Recognizing this metal-dependent transcriptional regulator from Galactobacillus timonensis posed a problem of mixed chemistry. The site, made largely of helices and loops, set arginines among hydrophobic side chains and exposed backbone. An arginine offers both a positive charge and a flat face on a greasy stalk, so a partner can meet it with a carboxylate, a ring or an aliphatic group.

The target, possibly a single domain of the protein, was: MTNTDIEKITAGEKKYLRAIVSLDANGRGIRCVALARLLQVRRSSVCVMVRRLAAAGFVEMERYGIVYLTAAGKEAARQIEEA

The starting antibody Fv was: VH: QVQLQQSGPGLVKPSGTLSLTCAVSGASITRSDYLSWVRQSPGRGLEWIGGIYVSGVAQYSPSLKSRVTMSVDQPKNQFSLHLTSVTAADTAVYYCARQEYYLDYWGQGTLVTVSS VL: DIQLTQSPSSLSVSVGDRVTITCRASQAIDDDLAWYQQKPGKAPKLLLYAVDNLQSGVPSRFSGSGSGTDFTLTISSLQPEDFATYYCQHDSLIMFFGGGTKVEIK

All structures and binding outcomes here were computational predictions; none came from an assay. Numbering is sequential along each chain and follows no antibody scheme. Binder residues are marked heavy or light, and unmarked residues belong to the target. Each candidate was built on the reference, the best design up to that point, and compared with it.

Assuming heavy p.Tyr102Phe together with light p.Asp52Lys, the complex was predicted to be about as stable as before. Phenylalanine preserved the ring contact with Arg31. Lysine gave up a hydrogen bond to Tyr64 and brought its positive charge near Arg63, while light Asn53 settled against Tyr64. The pair was tolerated but not retained.

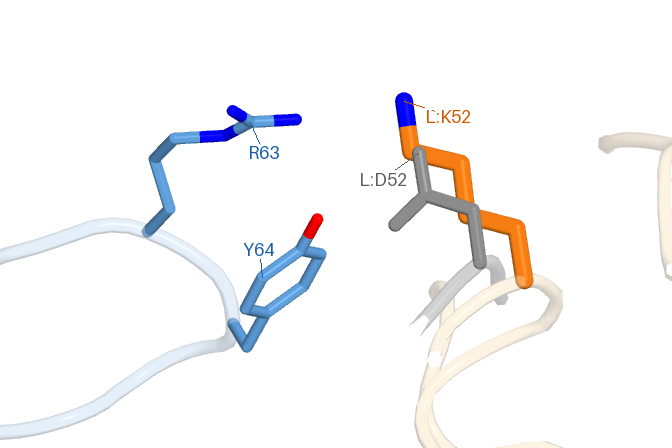
Light p.Asp52Lys near Arg63 and Tyr64, with the old side chain gray, the new one orange and target residues blue. The close-ups each come from a single predicted structure, whose polar contacts are dashed; the description keeps to bonds found in a majority of the models.

When heavy p.Ser55Ala was introduced, modelled binding was essentially no different. The serine had only grazed Leu38, and alanine made no lasting contact, so the hydroxyl probably contributed little. The reference stood.

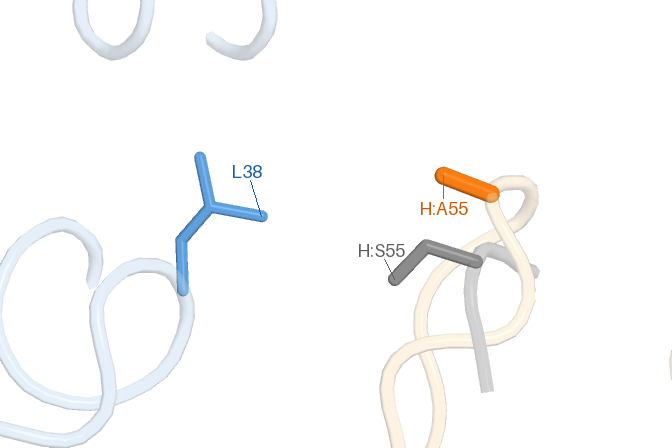
Heavy p.Ser55Ala beside Leu38.

The heavy p.Gln59Asn substitution enhanced predicted affinity and was carried forward. Both amides lay against Arg37 and hydrogen-bonded to its backbone, but asparagine did so with a shorter side chain. New hydrogen bonds joined the heavy Ala58 backbone to Gln40 and heavy Arg31 to the Ser22 backbone, although light Asp30 lost its salt bridge to Arg43 and light Asp52 its bond to Tyr64. The shorter reach may have seated the heavy chain more snugly.

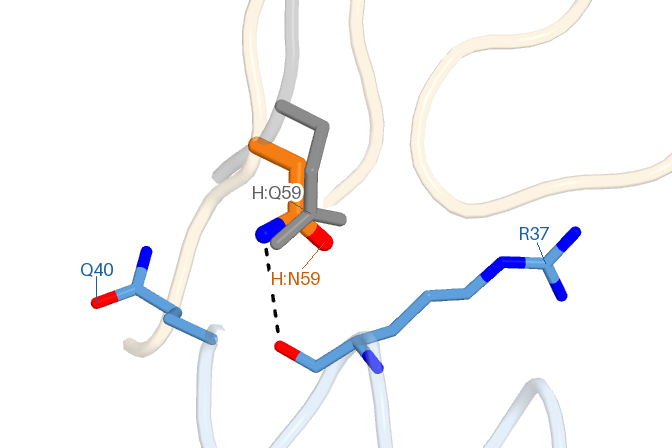
Heavy p.Gln59Asn with Arg37 and Gln40.

With light p.Asp91Tyr, the binder ranked far below the reference in predicted binding. The aspartate, in CDR-L3, had formed salt bridges with both Arg31 and Arg37, and without it no reliable arrangement of the complex emerged. A bulky neutral ring presumably could not replace a compact anion between these cations. The aspartate stayed.

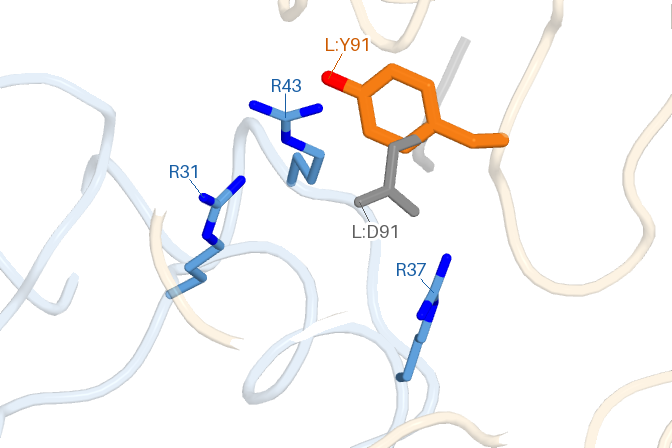
Light p.Asp91Tyr among Arg31, Arg37 and Arg43.

Assuming light p.Leu93Val, the complex was expected to be more stable, and this candidate became the reference. Leucine had rested on Arg37; the smaller valine touched both Ala36 and Arg37, and light Asp30 recovered its salt bridge to Arg43. A compact, branched group seemed to fit this helical surface better.

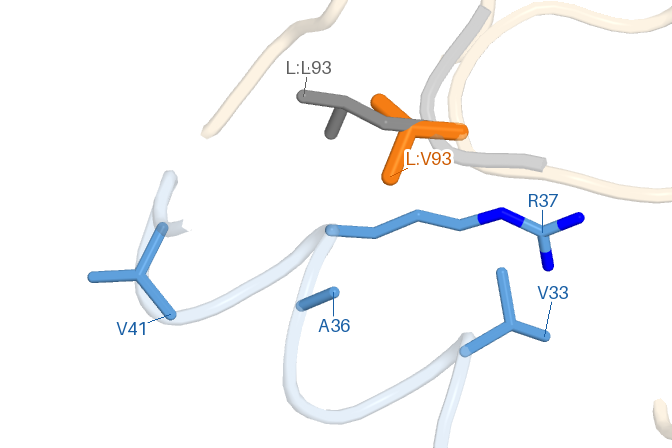
Light p.Leu93Val with Val33, Ala36, Arg37 and Val41.

When heavy p.Arg31Phe and light p.Asp91Arg were introduced together, the predicted complex was far weaker, and both were discarded. Heavy Arg31 had contacted Ser22 and Ala25, making a hydrogen bond that a phenyl ring cannot supply. The light-chain change reversed the charge facing the target's Arg31 and Arg37. Repulsion was a plausible cause, but the candidate could not be placed with confidence, and the effects were not separated.

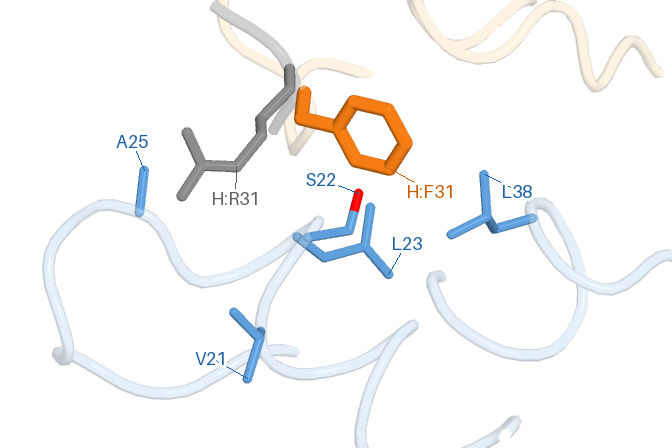
Heavy p.Arg31Phe, laid onto the earlier design's pose, near Ser22, Leu23 and Ala25.

The heavy p.Glu100Tyr and light p.Ser92Asp substitutions jointly enhanced predicted affinity, and both were kept. Tyrosine maintained the glutamate's hydrogen bond to Asn26 and added contact with Arg28. Aspartate preserved the main-chain hydrogen bond to Arg37 while forming a salt bridge with Arg43. Heavy Ser32 also acquired bonds to the backbone of Leu23 and Ala25. Each new side chain thus engaged an arginine, though neither could be credited alone.

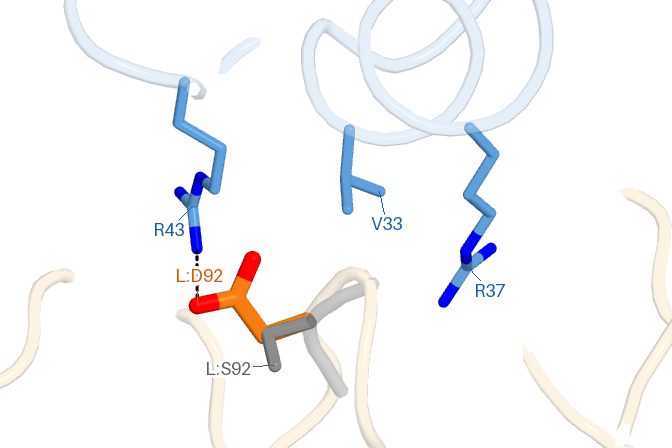
Light p.Ser92Asp with Val33, Arg37 and Arg43.

With heavy p.Asp33Gln, predicted binding ranked alongside that of the reference, which was retained. Neither side chain had a persistent partner on the target. Neighbouring heavy Arg31 and heavy Ser32 lost touch with Ala25, at no evident cost.

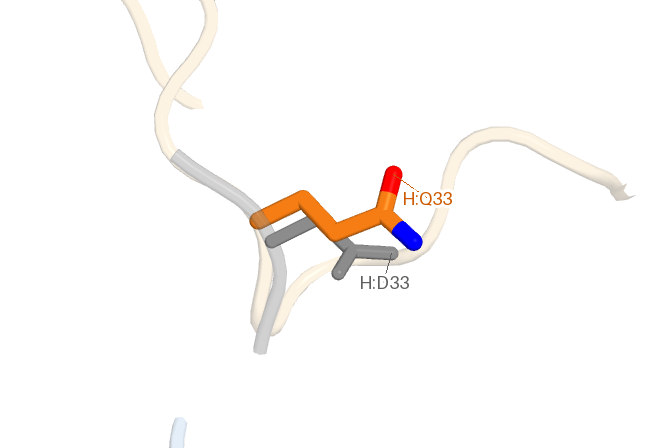
Heavy p.Asp33Gln, with no target residue close enough to be drawn.

Assuming heavy p.Tyr53Glu, the complex was predicted to be less stable, so tyrosine remained. Its ring had spanned Leu23, Arg37 and Leu38, whereas glutamate reached only Leu38 and formed no salt bridge with Arg37. New light-chain bonds to Arg63 and Tyr64 did not offset the losses. Despite its arginine, this patch apparently called for a broad nonpolar surface more than a countercharge.

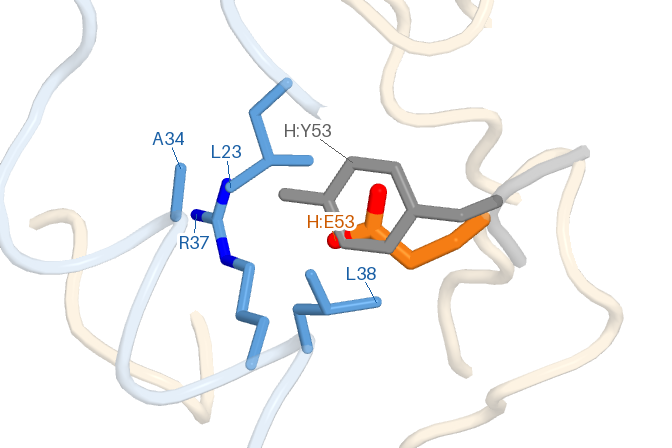
Heavy p.Tyr53Glu with Leu23, Ala34, Arg37 and Leu38.

When heavy p.Tyr53Arg and heavy p.Gln99Leu were introduced, the computed complex was much weaker, with no dependable binding geometry. The first replaced that same ring with a cation close to Arg37; the second removed an amide at the fringe of Arg31 and Arg37. Losing the ring may again have mattered, but leucine could have contributed. Neither was adopted.

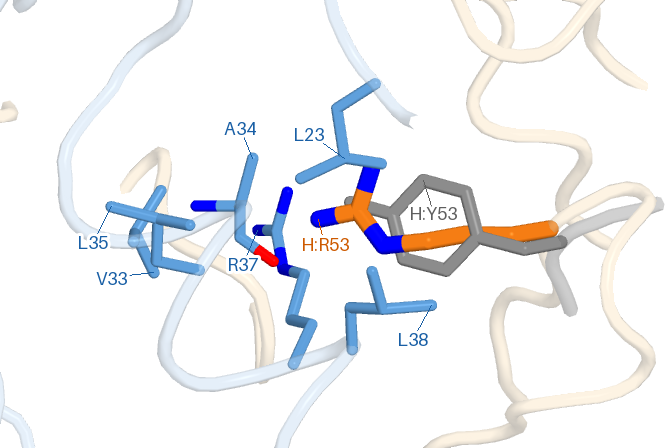
Heavy p.Tyr53Arg, laid onto the earlier design's pose, near Leu23, Arg37 and Leu38.

The heavy p.Tyr102Trp and light p.Asp32Tyr substitutions together raised predicted affinity and entered the reference. Tryptophan continued the contact with Arg31 through a larger ring. The light-chain tyrosine surrendered salt bridges to Arg31 and Arg43, instead lying against both residues and Val33. Aromatic faces can pair well with guanidinium groups, and light Asp91 and light Asp92 still supplied countercharges, which may explain why the exchange was affordable. The share of each substitution was unresolved.

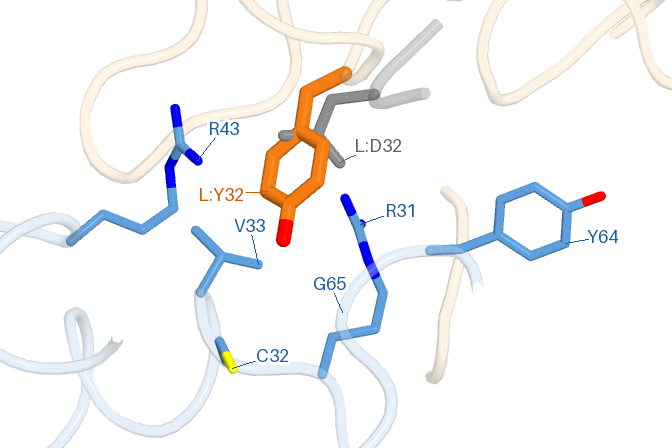
Light p.Asp32Tyr with Arg31, Val33 and Arg43.

With light p.Tyr49Arg, the binder was expected to rank level with the reference. This framework position made no sustained contact with the target as either residue, so the added charge probably lay too far out to matter. It was not kept.

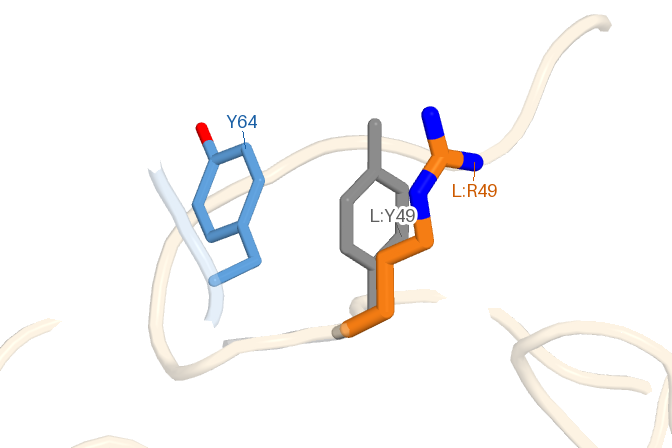
Light p.Tyr49Arg near Tyr64.

Assuming light p.Val93Trp, the modelled complex was far less stable, and valine was retained. Tryptophan kept the contacts with Ala36 and Arg37, reached Gln40 and hydrogen-bonded to the Ala36 backbone, while heavy Tyr100 lost Arg28. These contacts did not explain so large a decline. Since valine had also outperformed leucine, bulk here may have strained the fit.

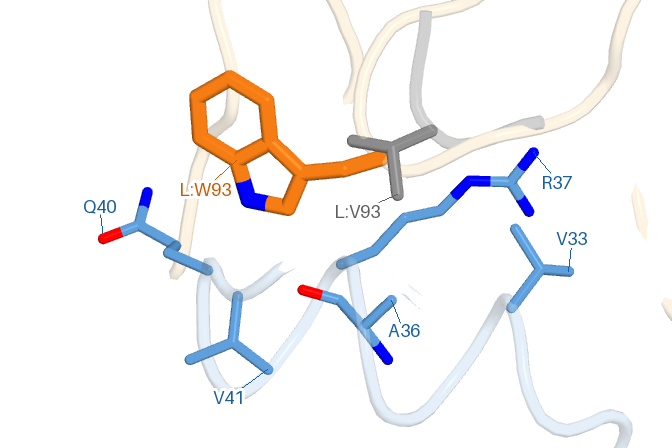
Light p.Val93Trp with Ala36, Arg37 and Gln40.

When heavy p.Tyr34Leu was introduced, the predicted complex was about equally tight, and the reference was unchanged. Leucine took over the contact with Arg37, suggesting that nonpolar bulk sufficed without a ring. Heavy Tyr53 lost its hold on Leu38 and the Ala34 backbone, while light Tyr49 came against Tyr64.

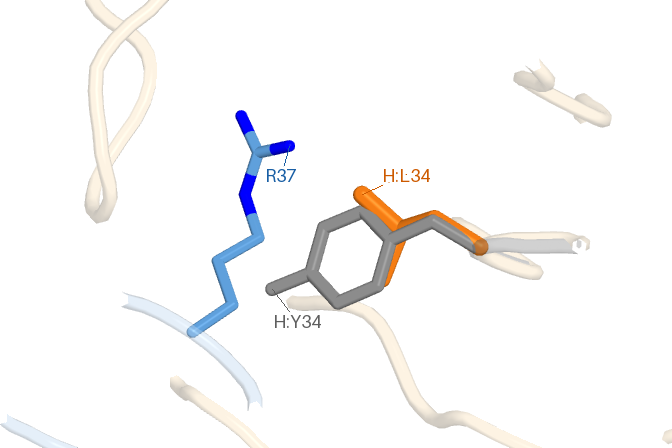
Heavy p.Tyr34Leu beside Arg37.

The combined heavy p.Ser32Gly and heavy p.Val57Gly substitutions reduced predicted affinity and were dropped. The serine had bonded to the backbone of Leu23 and Ala25; glycine kept only a main-chain link to Leu23. Removing the valine ended its contacts with Leu38 and Gln40, and heavy Tyr53 lost its bond to Ala34. Either deletion of a side chain, or the extra flexibility of glycine, could have been responsible.

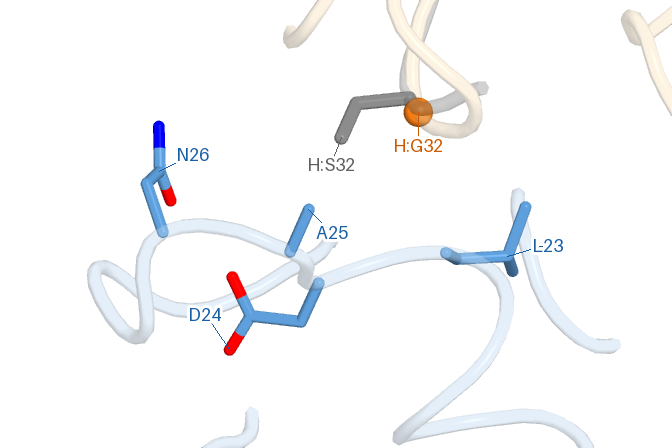
Heavy p.Ser32Gly beside Leu23, Asp24, Ala25 and Asn26.

With light p.Asp31Ile, the binder held about the same predicted rank as the reference. Isoleucine lay against Tyr64, which aspartate had merely brushed, but covering this loop residue brought no clear benefit. The substitution was set aside.

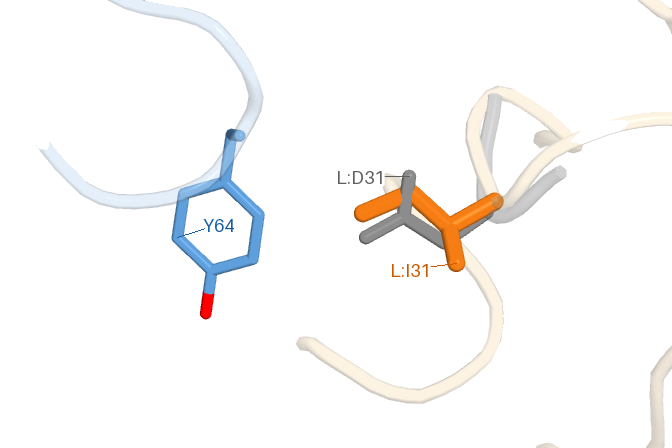
Light p.Asp31Ile beside Tyr64.

Assuming heavy p.Gln99Tyr along with light p.Asp91Gln, the complex was predicted to be much less stable, and its geometry became uncertain. Tyrosine added bulk at the margin of Arg31 and Arg37, while glutamine removed the charge that had bridged them. The result agreed with the other replacements of light Asp91, although crowding by the tyrosine could not be excluded. Both were rejected.

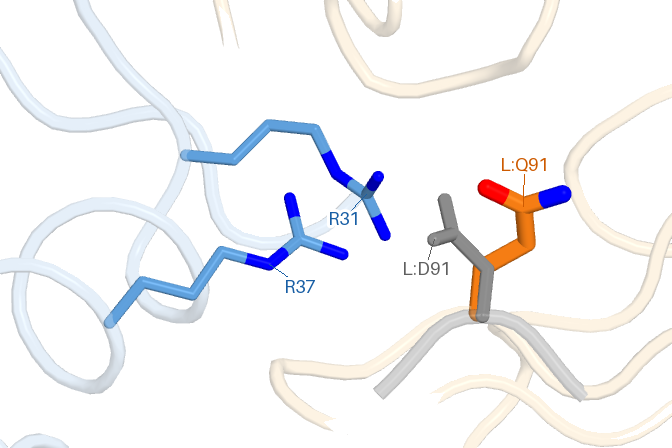
Light p.Asp91Gln, laid onto the earlier design's pose, with Arg31 and Arg37.

When light p.Asp31Tyr was introduced, computed binding was scarcely different, and the reference stood. Going beyond the aspartate's glancing contact, the ring met Tyr64 and Gly65, and the residue hydrogen-bonded to the Gly65 backbone. As with isoleucine, added contact at this edge appeared to count for little.

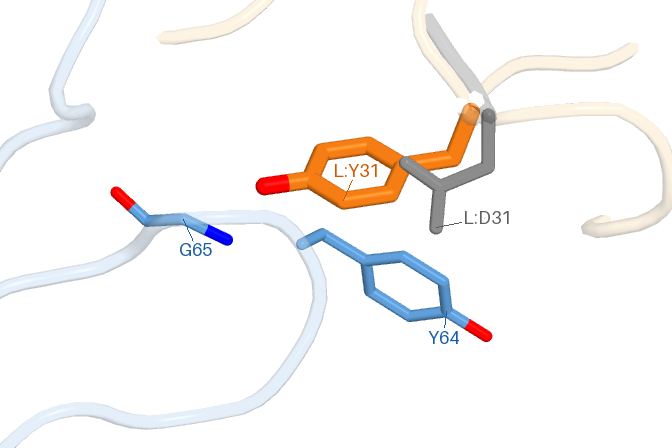
Light p.Asp31Tyr with Tyr64 and Gly65.

The best design overall carried heavy p.Gln59Asn, p.Glu100Tyr and p.Tyr102Trp, with light p.Asp32Tyr, p.Ser92Asp and p.Leu93Val. Its predicted binding ranked far above that of the starting Fv, and its interface was modelled with confidence.

Its sequence was: VH: QVQLQQSGPGLVKPSGTLSLTCAVSGASITRSDYLSWVRQSPGRGLEWIGGIYVSGVANYSPSLKSRVTMSVDQPKNQFSLHLTSVTAADTAVYYCARQYYWLDYWGQGTLVTVSS VL: DIQLTQSPSSLSVSVGDRVTITCRASQAIDDYLAWYQQKPGKAPKLLLYAVDNLQSGVPSRFSGSGSGTDFTLTISSLQPEDFATYYCQHDDVIMFFGGGTKVEIK

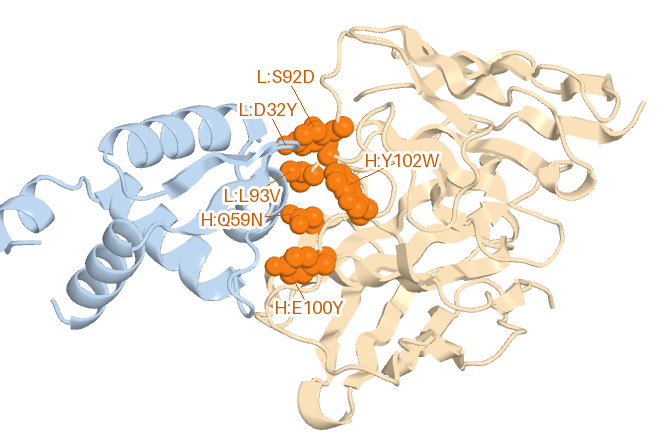
The final complex, with the target pale blue, the binder pale orange and side chains that differ from the start as orange spheres.

The predictions favored a binder that met the target's arginines with both charge and aromatic surface. Light Asp91 paired with Arg31 and Arg37, and light Asp30 and light Asp92 with Arg43. Around them, light Tyr32, heavy Tyr100 and heavy Trp102 covered Arg43, Arg28 and Arg31, although these rings and light Asp92 were all gained in paired substitutions. Heavy Tyr101, never varied, anchored the loop from Arg28 to Arg31.

The Leu23 and Leu38 patch was best served by the ring of heavy Tyr53, with heavy Val57 alongside and heavy Ser32 bonding to nearby backbone. Beside the helix bearing Ala36 and Arg37, compact side chains were preferred: an amide at heavy Asn59 and a small hydrophobe at light Val93. The models argued against removing the charge of light Asp91, putting a charged residue in place of heavy Tyr53, enlarging light Val93, or reducing heavy Ser32 and heavy Val57 together to glycine. Extra contact around Tyr64 offered no clear predicted gain.